Researcher: The target is a 4'-phosphopantetheinyl transferase superfamily protein from Alphaproteobacteria: MAIAVEACLAALDVGAPTRTKLADLLSPDERARACAFHSEQHRSRYIVRRGRLRELLAQRLGKKPQAIDLTNNAFGKPSLVDGPLCFNLSHSRATALYVMARGVEVGCDIEWRLPELASRRVADWLFSAGERAALDSLQGDAWLEGFFNCWTRKEAVLKGRGRGLSQPFDFDVSLRPGEPATILRGAGGWSLRALEPMPGLHAAIAVQAEDWQLLSSC

The starting nanobody, numbered sequentially like the target, is: QVQLQESGGGLVQAGGSLRLSCAASGRTGSIYLNGWFRQAPGKEREFVAAIRAAGGATNYADSVKGRFTISRDNAKNTVYLQMNSLKPEDTAVYYCAARVRDLDGLLKDYWGQGTQVTVSS

Modelled complex:
């Protein structure tokens, strides 16, 4: 059977009734963190982001959202205490992406294409020599698109591999506009899918499996 | 906000070792990446090493692989660069950096003031 990977894209700016319902799903620790935000916008988006996470997990676990026991592993990746359901989440401004799968690890990243965030210094932090060379062959809008393709795809894989000991960044992902998302070198056992949910919004999903089906949820 | 303070630089003979430290303060829980960069006189600042706060994945410049090790002590909010088998070419001001994801999920960089490393023949 093909492994099913579910993805959900959620807006974080919602009406007050929805925000109030989602706030009721939070743990005491999450409520305390929400109260610590100075900005009402950031507080509201945090409530919605965490409430939606609990809602999505609860539906798949057959539990009440408040009963979901969330933790971080030793390396900071959010996880469930037990069971085969793996998930990852990412947000950029008012948009969140959630990815869930049973029995395989998943990672995801979502980024708005903001030119002021794209720099050679960012490429130096995370991109391989091969990826930097591929980017250097691009110009203008293609370069910018390639940059965020590479960024989101690298991040999705790195976030998915966030278990266990340190892993090197030494793997290559495809990045050219119009080219399918794939891992070109390294990171064996992982595969990629890219999405553009809205114009200028880059999204990538990494899964620890070669054959899997992407299912849209929520 | 994040503040970074390097220490541990100095003068060392070729073949020797140094350990740089970078203590972070402020909103350190939002740090996503820690890194070391260096700048030799007359040259542009270049990447040396990076470590992810979550998962501990590392990346190294080719020129330092096998000789330098980046590590992080989460309890002390401190990042280290162990530099072994030092060469005169390693002479530079070493800067630590932290990349933070802000509340919108957007990236911001913070830099230390730098520490001098001088490797003599």

Modeller: All structures and binding effects here are computed estimates, untested by experiment.

Researcher: The binder's R99, in CDR3, lies against the target's V122 and W125. What does R99L do?

Modeller: It is predicted to bind better and becomes the working design. Leucine keeps both contacts, and these nonpolar neighbours probably suit it better than a charged side chain.

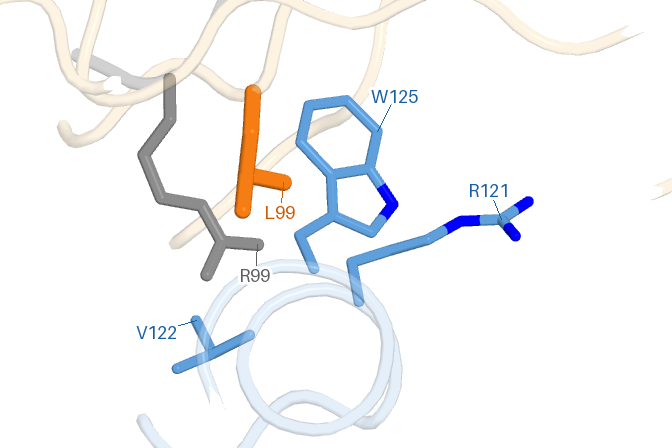
R99L near the target's R121, V122 and W125, with the old side chain gray, the new one orange and target residues blue. Throughout, dashed lines are the polar contacts of just the one model drawn; the text goes by what most predictions agree on, which may be fewer bonds.

Researcher: And N34M+R52W+L103D? N34 in CDR1 grazes the target's W125. R52 in CDR2 forms a salt bridge with its E155 and touches L158 and F169, while L103 in CDR3 rests on its F37 and H42.

Modeller: The variant ranks lower and is dropped. The pose shifts, W52 gives up the salt bridge, and D103 adds hydrogen bonds to the target's H42 and H91. No single mutation can be blamed from this comparison.

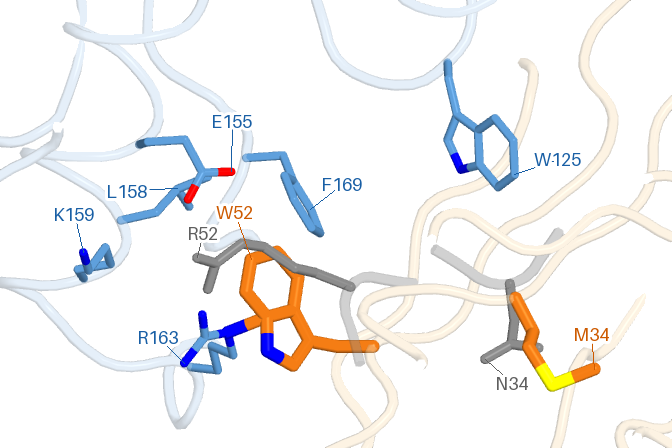
R52W and N34M with the target's W125, E155, L158 and F169.

Researcher: A98 in CDR3 only brushes the target's W125. What about A98F?

Modeller: The ranking is essentially unchanged, so alanine stays. Phenylalanine makes hardly any contact either, suggesting that extra bulk here misses the target.

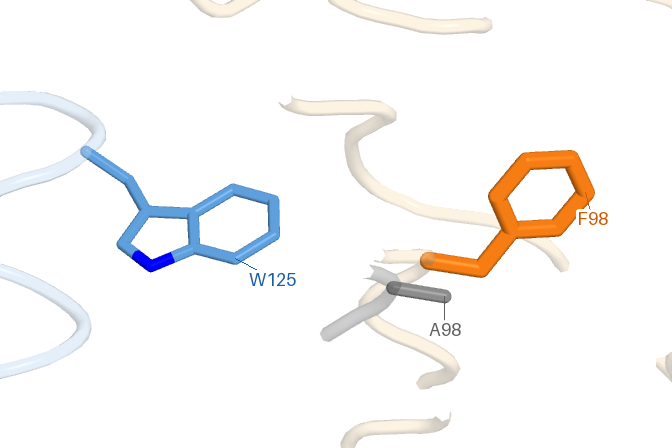
A98F beside the target's W125.

Researcher: In CDR2, A50 also just reaches the target's W125. How does A50N fare?

Modeller: It is computed to be unfavorable and is discarded. Asparagine packs against W125 and hydrogen-bonds to its backbone, so the contacts don't explain the decline. Burying a polar group may cost more than it returns.

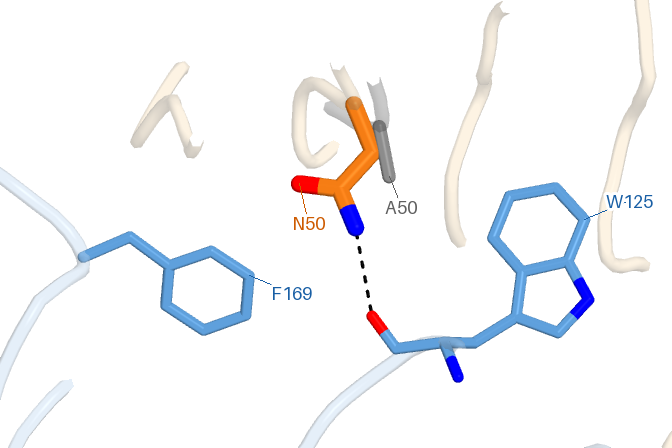
A50N near the target's W125 and F169.

Researcher: Consider R52W+A54S+L107M. R52 pairs with the target's E155, A54 in CDR2 skims its F75, and L107 in CDR3 contacts its S119 and W151.

Modeller: The modelled interface improves, making this the working design. W52 lies against the target's L158 and K159, S54 settles onto F75, and M107 adds V122 to leucine's contacts. Closer packing may outweigh the lost salt bridge, though the individual contributions are unresolved here.

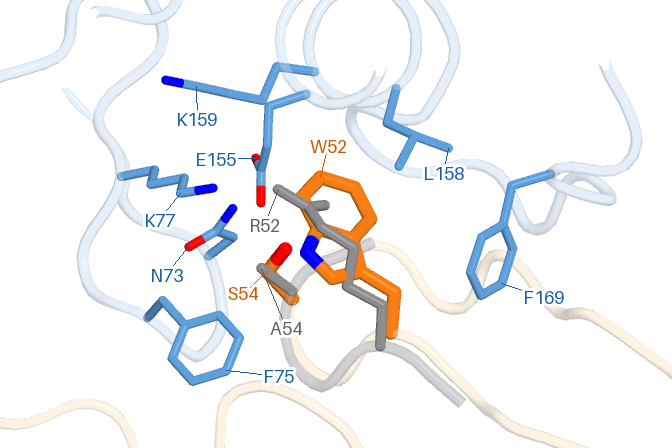
R52W and A54S with the target's F75, E155, L158 and K159.

Researcher: L33 in CDR1 sits on the target's W125. What happens with L33A?

Modeller: It ranks about level, and leucine is retained. Alanine still touches W125, and the binder's Y32 and W52 pick up the target's L126, perhaps offsetting contacts lost elsewhere.

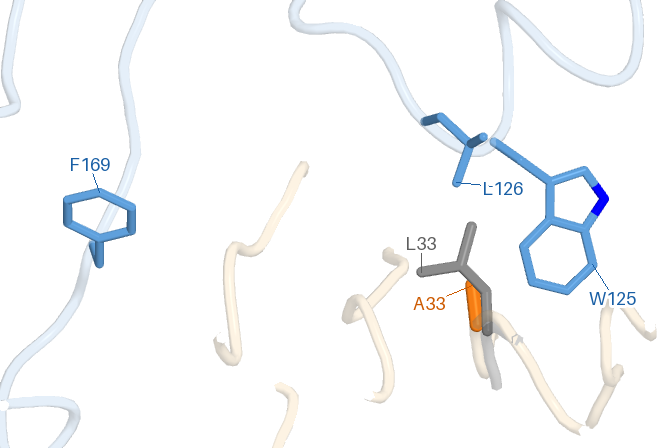
L33A near the target's W125 and L126.

Researcher: What about L103D alone, where leucine meets the target's F37 and H42?

Modeller: That is predicted to bind worse, so L103 stays. Aspartate keeps both neighbours and hydrogen-bonds to H42 and H91, but the pose moves and W52 leaves the target's L158 and K159. This aromatic patch probably prefers a nonpolar partner.

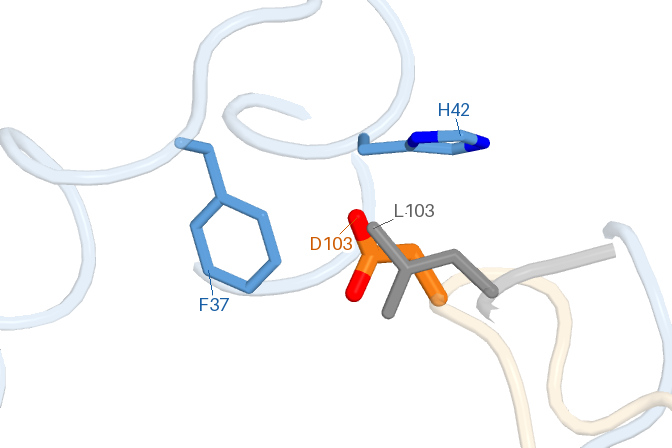
L103D with the target's F37 and H42.

Researcher: Take N34M+L103D+L106P. N34 grazes the target's W125, L103 covers its F37 and H42, and L106 in CDR3 leans on its E116.

Modeller: The modelled interface deteriorates sharply, and the variant is set aside. D103 trades its packing for a salt bridge to the target's R49 and a hydrogen bond to H91, while P106 scarcely reaches E116 and L117. The new polar contacts apparently cannot make up for the combined disruption.

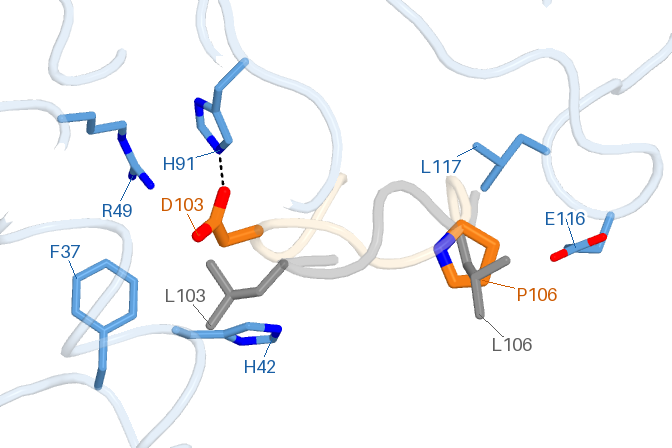
L103D and L106P among the target's F37, H42, R49, H91, E116 and L117.

Researcher: And L106P by itself, replacing the leucine against the target's E116?

Modeller: It ranks lower, so leucine remains. Proline only skims E116 and L117, and the binder's L99 loses the target's V122. Its short, rigid ring may both reduce packing and distort CDR3.

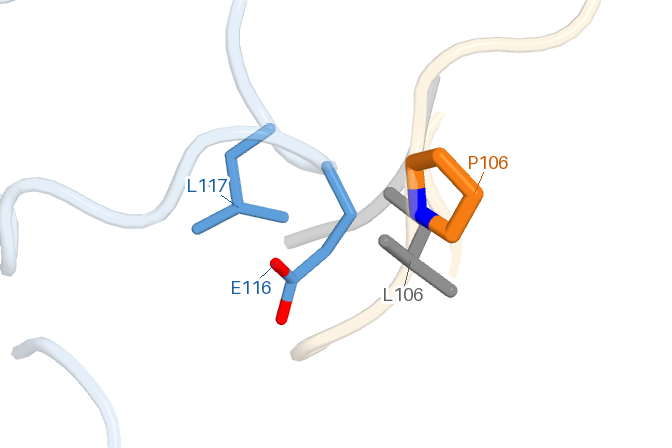
L106P beside the target's E116 and L117.

Researcher: How about L106P+K108R+D109L, all in CDR3? L106 touches the target's E116, K108 has no steady partner, and D109 forms a salt bridge with its R121.

Modeller: This is computed to be strongly unfavorable and is not kept. No reliable pose emerges, so new contacts cannot be read. Losing the charge at 109 plausibly compounds the proline's cost.

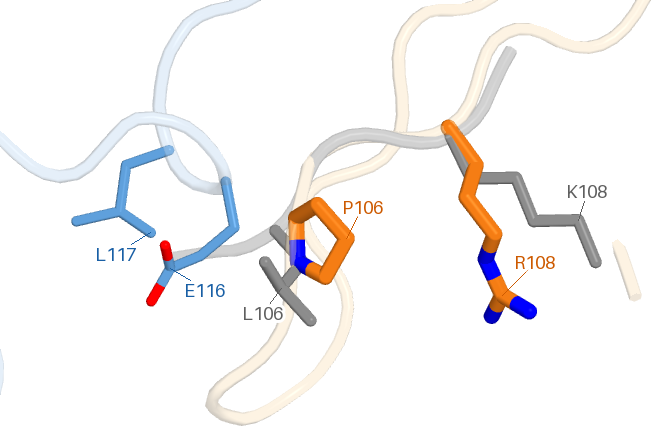
L106P and K108R near the target's E116 and L117, with the variant laid onto the working design's pose.

Researcher: What does N34M do alone, given asparagine's faint contact with the target's W125?

Modeller: Predicted binding is worse, and N34 stays. Methionine finds no steady target contact, the pose shifts, and the binder's Y32 loses its hydrogen bond to the target's W151. Position 34 may help support the binding loops.

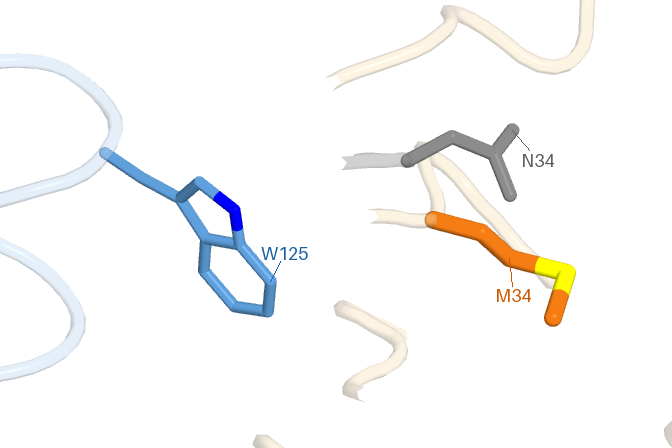
N34M near the target's W125.

Researcher: Now S54A+R101H+D104N. S54 touches the target's F75. In CDR3, R101 forms a salt bridge with its E111 and packs against W151, while D104 hydrogen-bonds to its H42 and R93.

Modeller: The variant ranks far lower and is dropped. A54 hardly reaches F75 and H101 has no steady partner, whereas N104 keeps both partners and adds the target's R45. Losing arginine's reach and charge is a plausible cause, but it isn't isolated.

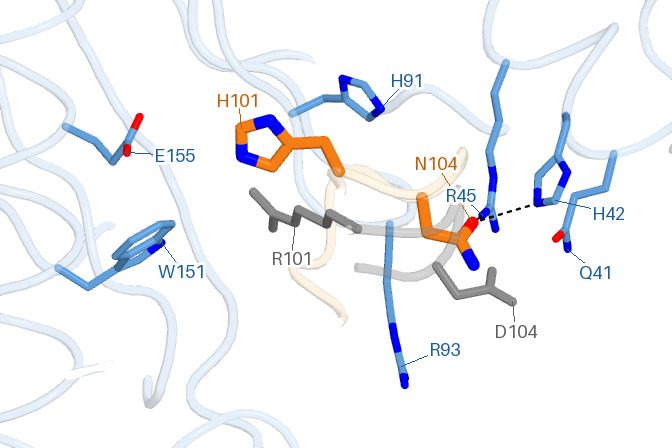
D104N and R101H with the target's H42, R45, R93 and W151.

Researcher: What of T58S+N59L+R101L? In CDR2, T58 makes backbone hydrogen bonds with the target's Q167 and F169, and N59 bonds to its W125 backbone and touches F169. R101 contacts its E111 and W151.

Modeller: It is predicted to bind much worse, leaving the working design unchanged. The model finds no dependable pose. Leucines can supply neither N59's side-chain hydrogen bond nor R101's salt bridge, which may explain this.

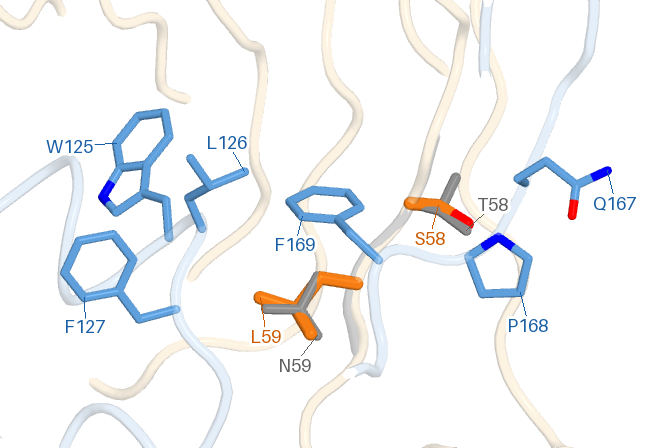
N59L and T58S near the target's W125, Q167 and F169, with the variant laid onto the working design's pose.

Researcher: W52 rests on the target's L158 and K159. What does the reversion W52R do?

Modeller: The modelled interface deteriorates, so tryptophan stays. Arginine regains the salt bridge to E155 and touches L158 and F169, but loses K159. With this position isolated, a broad ring appears to be worth more here than the charge pair.

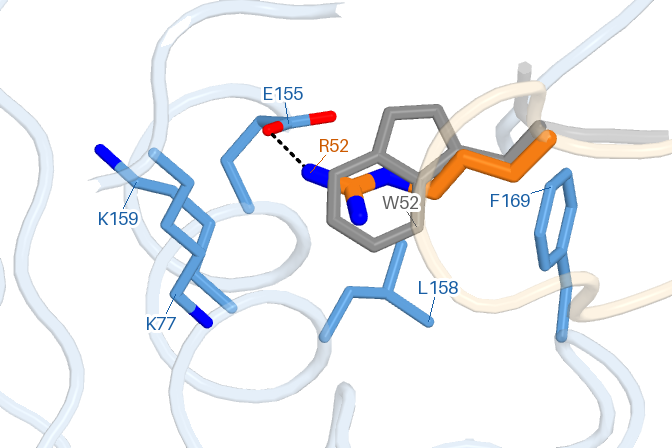
W52R with the target's E155, L158, K159 and F169.

Researcher: And L99S, where leucine now spans the target's R121, V122 and W125?

Modeller: That is computed to be unfavorable, and L99 remains. Serine reaches only W125. Since arginine also ranks below leucine, the site seems to need nonpolar bulk as well as the absence of charge.

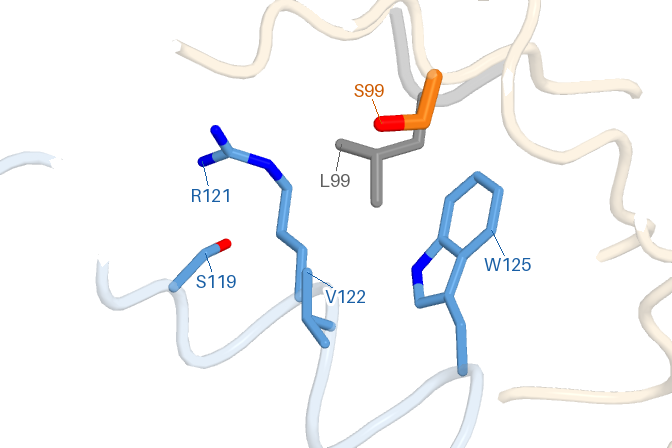
L99S near the target's R121, V122 and W125.

Researcher: D109 packs against the target's R121 and pairs with its charge. How does D109G fare?

Modeller: It ranks far lower and is discarded. Glycine has no steady target contact, the pose shifts, and the binder's Y32 loses the target's W151 and E155. The salt bridge probably anchors CDR3, though glycine's flexibility could also contribute.

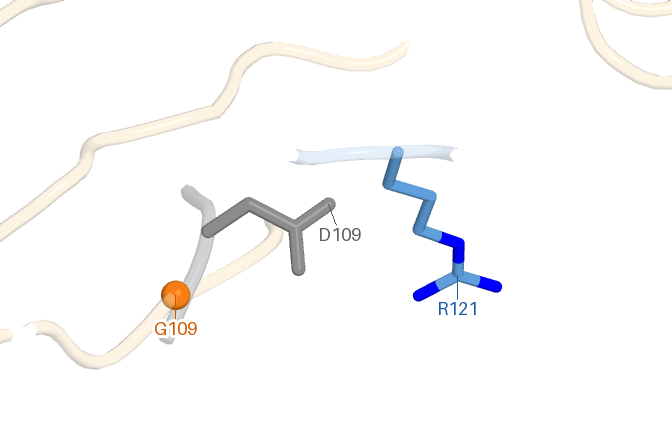
D109G beside the target's R121.

Researcher: Which design is best overall?

Modeller: The one carrying R52W+A54S+R99L+L107M, which has a confidently modelled interface and is predicted to bind far better than the start: QVQLQESGGGLVQAGGSLRLSCAASGRTGSIYLNGWFRQAPGKEREFVAAIWASGGATNYADSVKGRFTISRDNAKNTVYLQMNSLKPEDTAVYYCAALVRDLDGLMKDYWGQGTQVTVSS

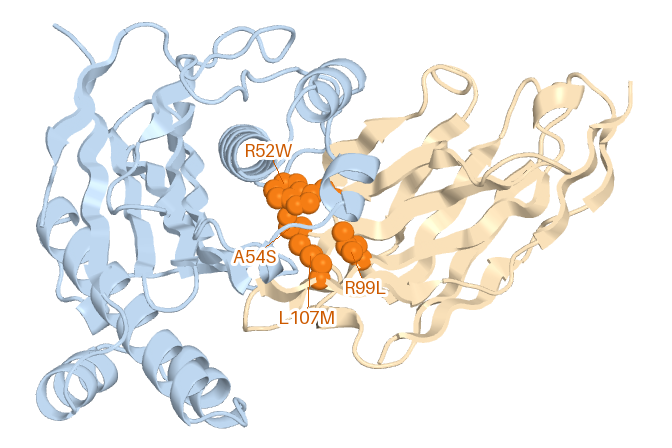
The final complex, target pale blue and binder pale orange, with side chains that differ from the start as orange spheres.

Researcher: What does this target want from a binder?

Modeller: The predictions favor nonpolar packing held in place by specific polar contacts. That means leucine at binder position 99 against the target's V122 and W125, tryptophan at 52 against L158 and K159, and leucines at 103 and 106 against the F37/H42 patch and E116. Aspartate at 109, facing the target's R121, has the clearest support among the charged residues. The binder's R101, D104, T58 and N59 look worth keeping, as do S54 and M107, though all were changed only in combinations.

The predictions argue against serine or arginine at 99, aspartate at 103, proline at 106, glycine at 109, methionine at 34 and asparagine at 50. Extra bulk at 98 brings no computed gain, and a new hydrogen bond or salt bridge does not by itself make a design rank higher.